The surface this binder covers is one face of a helix, where leucines, an alanine and an isoleucine form a nonpolar strip bordered by charged side chains. It belongs to the target, a TerB family tellurite resistance protein from Olleya, and the sequence here may be one domain of that protein.

Target: MSNSTNLQQQLYQNLGKLFYAIAMSDGVVENSEIEALKKAVHNLWNNSKDAVVMVDAFHWLNDDREYTSEQCFKSFTQFKKANQDLFSEEIKKKIKDTAIAIASSFAKTNKSELLLLAKLEIELNKD

Starting minibinder: NSMSIEEIVERLEELYKNDENFSAEEAKEAYELWAELYRQTGIEIFKRLAEEAYEEYIERLEAEQ

Predicted structure:
């Protein structure tokens, strides 16, 4: 019997991986992208205890720099595939809106971010 | 005749590997691929991405003149 609290914590950790993958897609995490994530946590995720886990995972990945954007995105998609029941339509919308906010926080959206947004959109419409 | 969603994504990945500067032809192809994703899925973000690629295509055409 799986621990549902553990799965919820894993969900938010994997969201941190996803948002790091988007922010790191061109090899540099900008302060504007970090601020976009924090703003989204406040506005879309209500600064909930669980949403703080996502920000913590993002910061840990950004401080560590051991994992690539591609590795983090793949890790997220593997988690989503194994745990589809955690991804309600409400959660999917928040994920998409947060990803767009991060990608749009830079004055110029680069092509790598456009591709990751497309891949995320396709992934979240797989059920 | 039409590409699958996976084929479209693969082609976009190829285009974006060499993305220092899209030629006008590359920007037009990206537009067509994003537009086709929109036509097949109805997902609005792909329409916006197609519009951005089309604007780049027009910019590249004007620069070539």
């Amino acid at each position: 019997m799986s621990n549902s609290t553990n799965l919820q914590q894993q969900l938010y950790q994997n969201l941190g991986k996803l948002f790091y993958a988007i922010a790191m897609s061109d090899g540099v995490v900008e302060n504007s992208e970090i601020e976009a994530l924090k703003k989204a946590v406040h506005n879309l995720w209500n600064n909930s205890k669980d949403a703080v886990v996502m920000v913590d995972a993002f910061h840990w990945l950004n401080d560590d720099r051991e994992y690539t954007s591609e590795q983090c995105f793949k890790s997220f998609t593997q988690f989503k595939k194994a745990n589809q029941d955690l991804f309600s339509e409400e959660i999917k919308k928040k994920i998409k809106d947060t990803a767009i906010a991060i990608a749009s926080s830079f004055a110029k959206t680069n092509k790598s971010e456009l591709l990751l947004l497309a891949k995320l959109e396709i992934e979240l419409n797989k059920d | 005749n039409s590409m699958s969603i996976e084929e479209i994504v693969e082609r976009l990945e190829e285009l974006y590997k060499n993305d220092e500067n899209f030629s006008a032809e590359e920007a037009k192809e990206a537009y067509e691929l994003w537009a086709e994703l929109y036509r097949q899925t109805g997902i609005e973000i792909f329409k916006r991405l197609a519009e951005e690629a089309y604007e780049e295509y027009i910019e590249r055409l004007e620069a070539e003149q």

All structures and outcomes here are computed, with the effect of each substitution inferred from a predicted interface rather than measured.

The binder has 65 residues, so any residue numbered 100 or above is the target's. At the start, the binder's first helix lays Ile5, Val9, Leu12, Glu13 and Tyr16 along the target from Ile122 to Lys111. Trp34 on the second helix meets Leu114 and Leu115, while Phe46 and Leu49 on the third rest on Ala118 and Leu114. Each step is compared with the baseline, the best design so far.

Q: Would ordering Asp19Glu give me a better binder than I have now?

A: Yes, a better binder is predicted. In its binder loop, Asp19 makes no steady contact with the target. Glu19 lies against target Lys111 and forms a salt bridge with it, probably because the extra methylene brings the negative charge within reach. Asp19Glu joins the baseline.

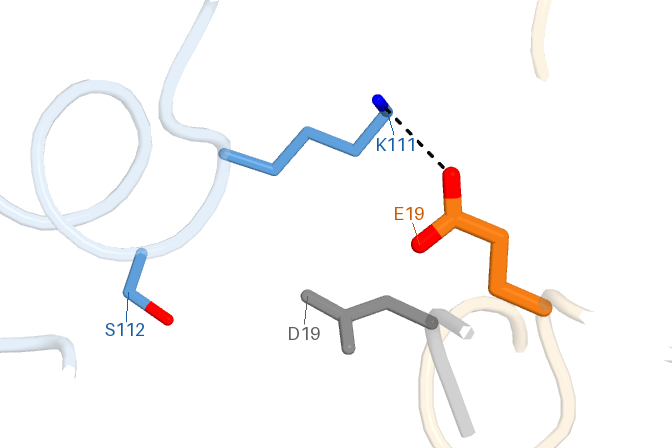
Asp19Glu near target Lys111 and Ser112, with the old side chain gray, the new one orange and target residues blue. In every panel, a dashed line is a polar contact in that particular model; the text counts only contacts that most of the models share.

Q: True or false: with Glu19Asp and Glu52Phe, the binder no longer binds as well as the baseline.

A: True, it is predicted to bind less well. Shortening residue 19 removes its salt bridge to Lys111, and Phe52 on the third helix only grazes Thr109 and Lys111. Binder Glu56 picks up the lysine, but Leu37 loses Ala118 and Phe46 loses Leu114. Undoing the earlier gain plausibly contributes, though this step cannot separate the two substitutions.

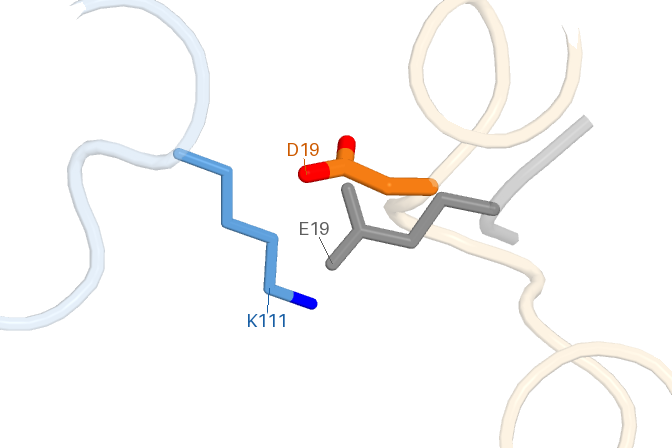
Glu19Asp beside target Lys111.

Q: Do Ile5Thr and Ile43Lys compromise recognition of the target?

A: Yes, predicted recognition is compromised. Thr5 still meets Ile122, with less nonpolar surface to offer. Binder loop residue 43 trades a faint contact with Ile100 for a faint one with Glu121, while Leu37 loses Ala118 and Phe46 loses Leu114. Either polar replacement could be loosening the hydrophobic packing.

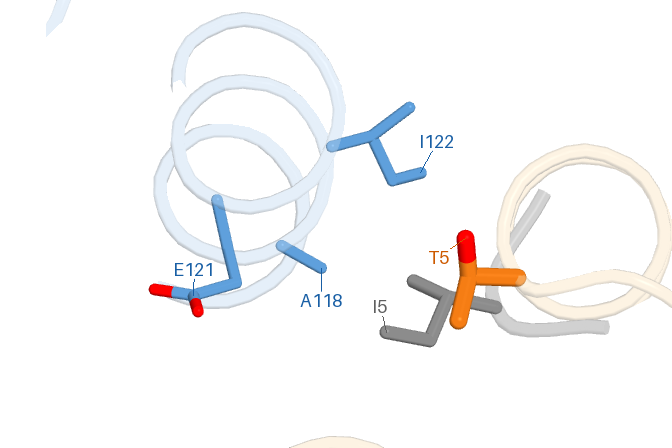
Ile5Thr with target Ala118, Glu121 and Ile122.

Q: Pick the word for the Val9Ile variant's binding: stronger or weaker?

A: Weaker, in the prediction. Val9 rests against Lys119, and the larger isoleucine keeps that contact while also reaching Ala118. The contacts do not explain the loss, but they show that touching more of the target need not help.

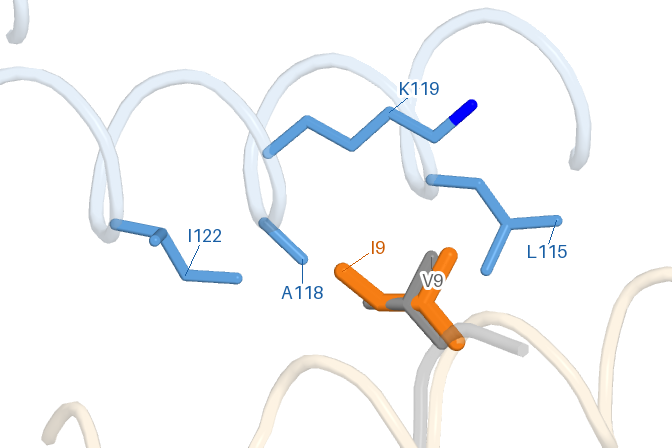
Val9Ile with target Leu115, Ala118, Lys119 and Ile122.

Q: Would ordering Val9Ile together with Ile45Val give me a better binder?

A: No, a worse binder is expected. Ile9 again reaches Ala118. On the third helix, Val45 keeps Leu114 but gives up Ser104, and Glu19 no longer lies against Lys111. Since Val9Ile is unfavorable alone, this result says little about valine at position 45.

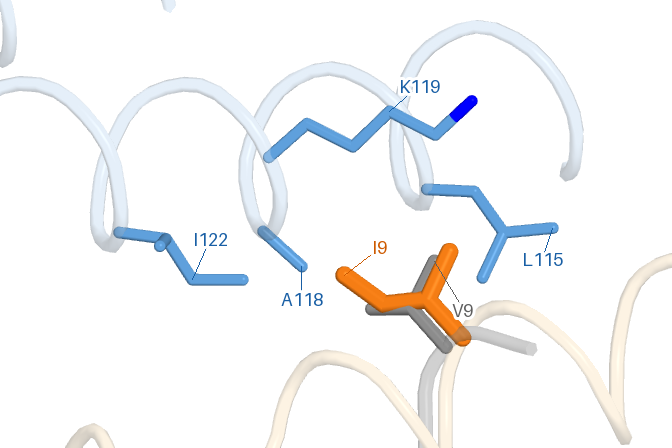
Val9Ile, one of the pair, with target Leu115, Ala118, Lys119 and Ile122.

Q: True or false: with Leu12Ile and Phe46His, binding falls below the baseline.

A: True, predicted binding is far weaker. In the baseline, Leu12 covers Leu115, and Phe46 covers Leu114 and Ala118. The variant cannot be placed on the target with confidence, so its contacts are unknown. A smaller, polar ring probably suits this nonpolar patch poorly, though the altered branching at position 12 may also matter.

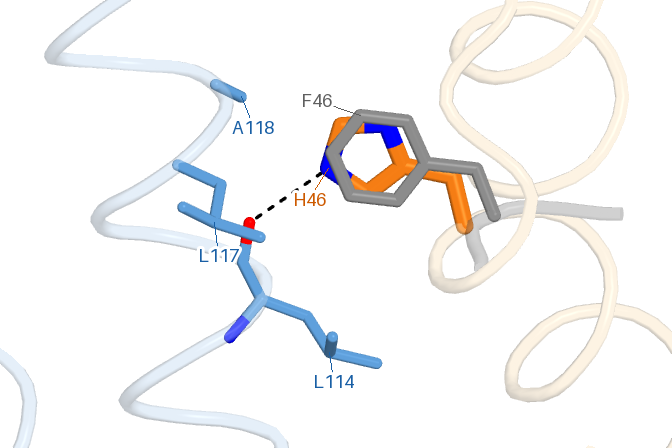
Phe46His with target Leu114, Leu117 and Ala118.

Q: Do Thr41Lys and Phe46Leu compromise recognition?

A: Yes, modelled recognition suffers. Residue 41 on the second helix stays marginal, brushing Asn125 instead of Glu121. Leu46 holds Ala118 but loses Leu114, and Leu37 leaves Ala118. Gains from Glu13 to Leu115 and Glu56 to Lys111 apparently do not compensate. The missing ring is a likely cause, but is not isolated here.

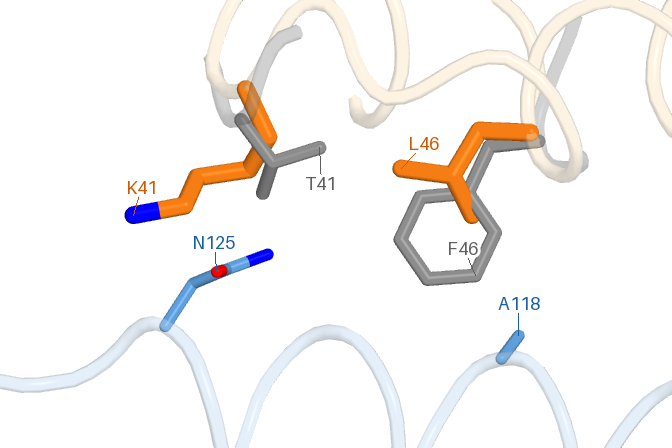
Phe46Leu and Thr41Lys with target Ala118 and Asn125, the old binder laid onto the new pose.

Q: Is binding stronger or weaker with Glu13Ile?

A: Weaker, as computed. Glu13 on the first helix forms a salt bridge with Lys119, which uncharged isoleucine cannot make. That is a reasonable explanation, although the variant's pose is too uncertain to show what Ile13 does instead.

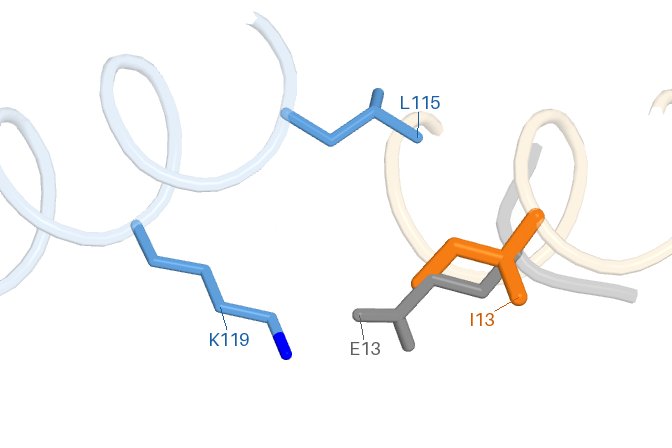
Glu13Ile with target Leu115 and Lys119.

Q: Would ordering Tyr16Phe with Ile45Met improve on my current binder?

A: No, the prediction is a worse binder. Phe16 lacks the hydroxyl but still leans on Lys111. Met45 keeps Ser104 and Leu114 and extends to Ala103. These contacts offer no clear cause, and neither substitution can be blamed alone.

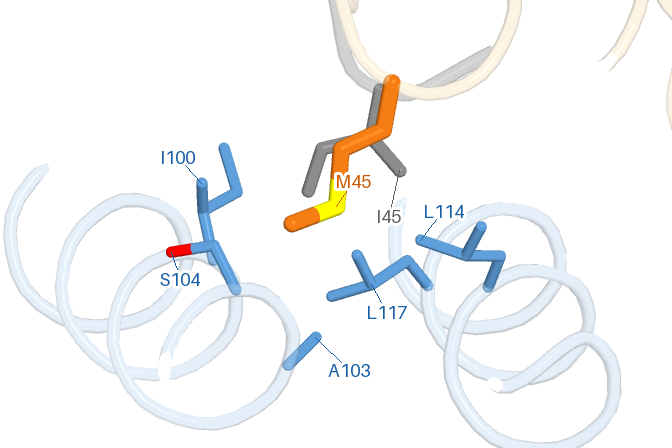
Ile45Met with target Ile100, Ala103, Ser104, Leu114 and Leu117.

Q: True or false: with Leu49Thr, the binder no longer binds as well as the baseline.

A: False; it is predicted to bind far better. Leu49 on the third helix touches Lys111 and Leu114. Thr49 keeps both, and also sits against Thr109 in the target's loop and hydrogen bonds to it. Binder Ile45 and Glu52 gain contact with Thr109, and Trp34 with Leu114, although Glu19 loses its hold on Lys111.

A small side chain bearing both a methyl and a hydroxyl seems to suit this border between nonpolar helix and polar loop. Leu49Thr joins Asp19Glu in the baseline.

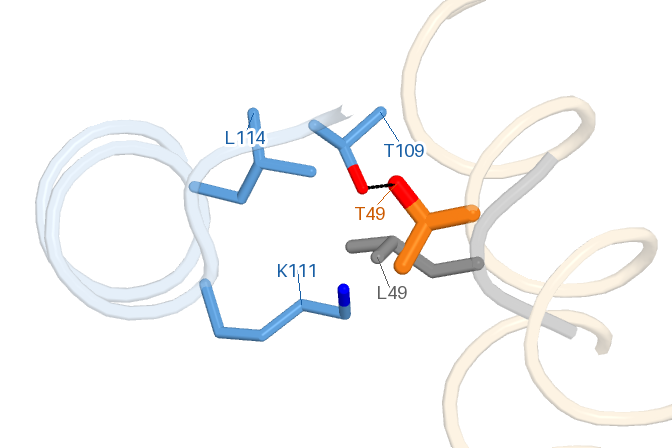
Leu49Thr with target Thr109, Lys111 and Leu114.

Q: Do Leu37Asn and Phe46Met compromise recognition of the target?

A: Yes, severely, according to the prediction. Leu37 on the second helix rests on Ala118, which polar Asn37 hardly reaches. Met46 touches Leu114, Leu117 and Ala118, just as Phe46 now does, but a flexible chain may fill that space less well than a flat ring. Either change could account for the drop.

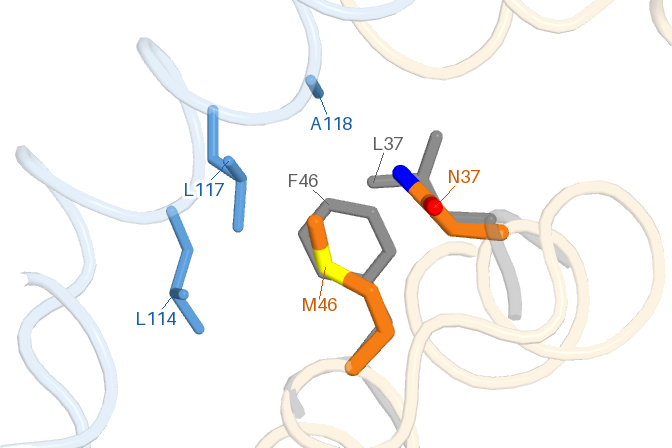
Phe46Met and Leu37Asn with target Leu114, Leu117 and Ala118.

Q: Which word fits the Arg48Gln variant's binding: stronger or weaker?

A: Neither; predicted binding is about equal. Arg48 on the third helix hydrogen bonds to the backbone of Phe106, Gln48 to that of Ala107, and both lie against Thr109. One long hydrogen bond donor can apparently stand in for another. The baseline keeps arginine.

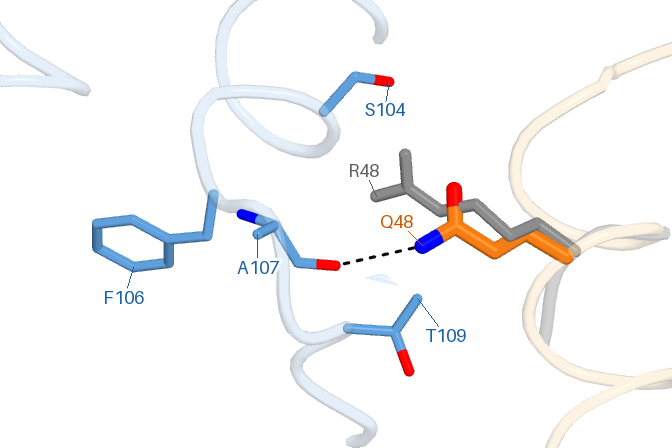
Arg48Gln with target Ser104, Phe106, Ala107 and Thr109.

Q: Would ordering Tyr16Lys give me a better binder?

A: No, a roughly equivalent one is expected. Tyr16 leans on Lys111, whereas Lys16 touches Ser112 and hydrogen bonds to it. The salt bridge with Lys111 passes from binder Glu52 to Glu19. These exchanges seem to balance, and tyrosine stays.

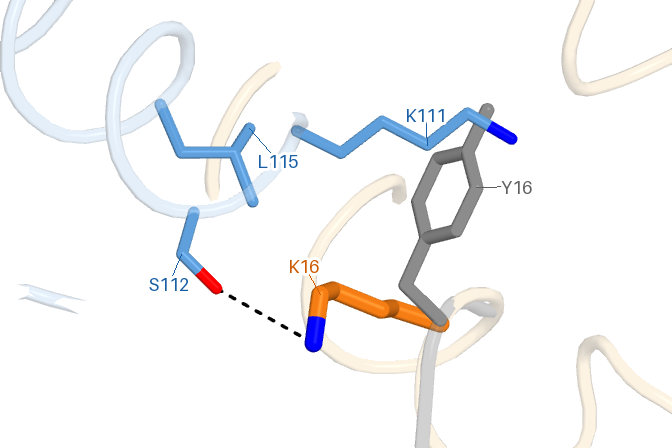
Tyr16Lys with target Lys111, Ser112 and Leu115.

Q: True or false: with Ile45Met and Glu52Gln, the binder falls short of the baseline.

A: True, its modelled binding is weaker. Met45 adds Ala103 and Leu117 but leaves Thr109. Neutral Gln52 keeps a hydrogen bond to Thr109, yet loses its packing there and the salt bridge to Lys111, which Glu19 takes over. A looser grip on the target's loop may be responsible, and both substitutions could contribute.

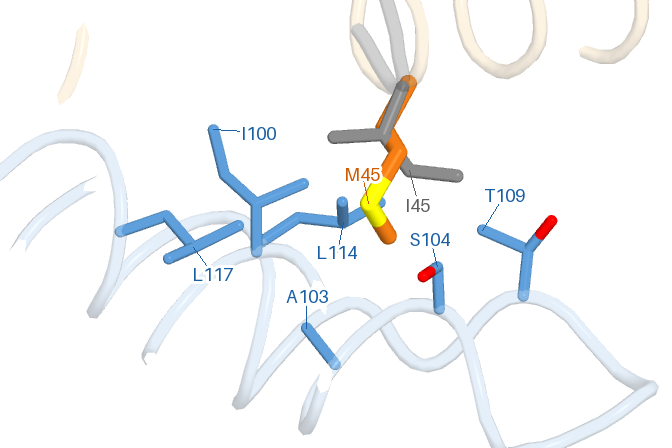
Ile45Met with target Ile100, Ala103, Ser104, Thr109, Leu114 and Leu117.

Q: Does Glu13Leu compromise recognition?

A: Yes, computed recognition declines. Leu13 makes a nonpolar contact with Leu115 in place of the salt bridge to Lys119. Together with the isoleucine result, this suggests that the charge pair is worth more here than added hydrophobic surface.

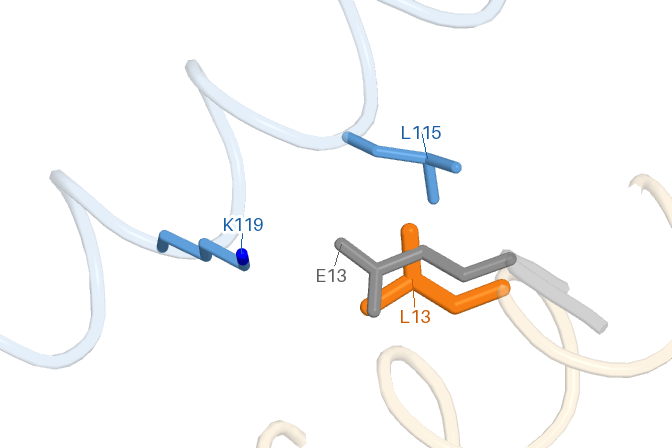
Glu13Leu with target Leu115 and Lys119.

Q: Pick the word for binding with Phe46Leu alone: stronger or weaker?

A: Weaker, by a large predicted margin. Phe46 spans Leu114, Leu117 and Ala118, while Leu46 reaches only Leu114. Binder Ile43 also loses Ile100, and Glu52 loses its packing on Thr109 and cedes the Lys111 salt bridge to Glu19. This step isolates position 46 and suggests that hydrophobicity is not enough: the broad ring appears to seat neighboring residues too.

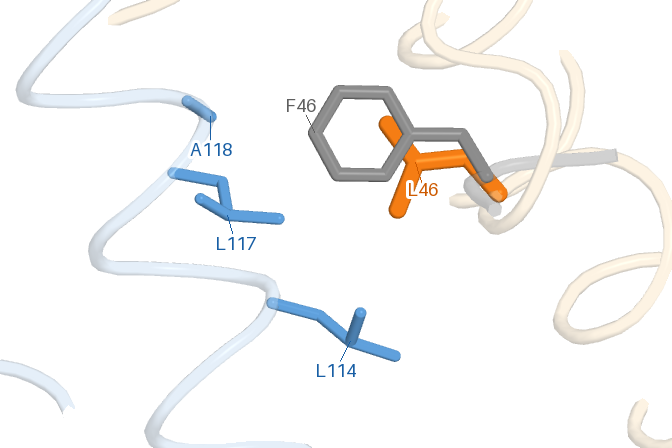
Phe46Leu with target Leu114, Leu117 and Ala118.

Q: Would ordering Leu37Ile with Ile45Val give me a better binder than I have now?

A: Yes, a better binder is predicted. Both side chains touch less than before, as Ile37 only grazes Ala118, and Val45 keeps Ser104 and Leu114 but releases Thr109. Trp34 also loses Lys111. However, binder Arg48 gains hydrogen bonds to the backbone of Ser104 and Ala107, and Glu52 settles against Lys108.

The smaller valine may let the target's loop fit more closely, but neither substitution is tested alone, and valine's earlier pairing with Val9Ile fares worse than its baseline. Both enter the baseline together.

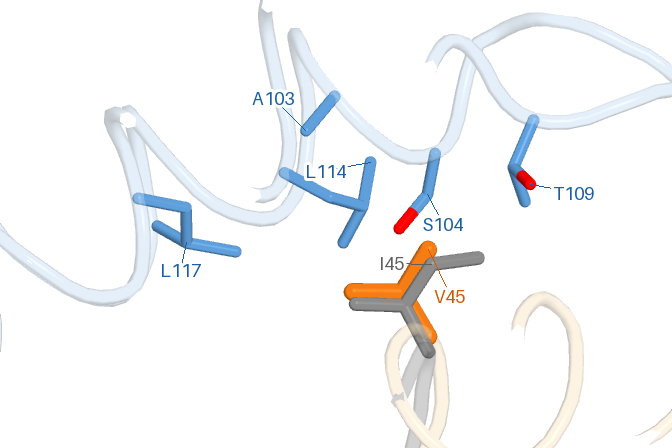
Ile45Val with target Ala103, Ser104, Thr109, Leu114 and Leu117.

Q: True or false: with Glu13Trp and Val45Leu, the binder no longer binds as well as the baseline.

A: True, it is expected to bind far less well. Trp13 touches Ser112 and Leu115 but forfeits the Lys119 salt bridge. Leu45 keeps Leu114 and loses Ser104, and Arg48 loses its bonds to the backbone of Ser104, Phe106 and Ala107. New packing by Val9, Trp34 and Ile37 does not make up the difference. The lost charge pair and a leucine that crowds the loop are both plausible causes.

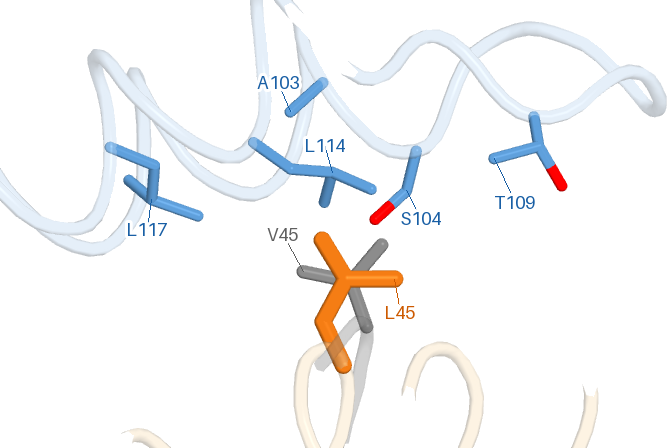
Val45Leu with target Ala103, Ser104, Thr109, Leu114 and Leu117.

The best design overall carries Asp19Glu, Leu37Ile, Ile45Val and Leu49Thr. It is predicted to bind far better than the starting design, and its interface is modelled with confidence.

Final minibinder: NSMSIEEIVERLEELYKNEENFSAEEAKEAYELWAEIYRQTGIEVFKRTAEEAYEEYIERLEAEQ

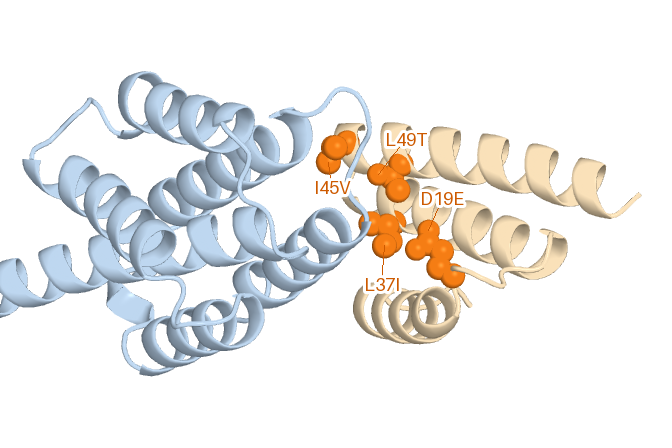
The whole final complex, with the target pale blue, the binder pale orange and side chains that differ from the start as orange spheres.

The predictions favor a binder that covers the target's nonpolar helix face and hydrogen bonds to the adjoining loop. The clearest preferences are for phenylalanine at binder position 46, over Leu114, Leu117 and Ala118; threonine at 49, bonded to Thr109; and glutamate at 13, paired with Lys119. Binder Ile5, Val9, Leu12 and Trp34 complete the nonpolar cover.

Near the target's loop, the favored design has a hydrogen bond donor at 48, glutamate at 52 and a compact valine at 45, the last supported only alongside Ile37. Position 16 tolerates tyrosine or lysine. Glutamate at 19 helps when introduced, although its salt bridge is absent from the final interface.

The predictions argue against removing the ring at 46, replacing the charge at 13 with a hydrophobic side chain, or enlarging Val9 to isoleucine. Methionine or leucine at 45 and polar replacements at 5, 37 and 43 are also suspect, though each appears only alongside another substitution.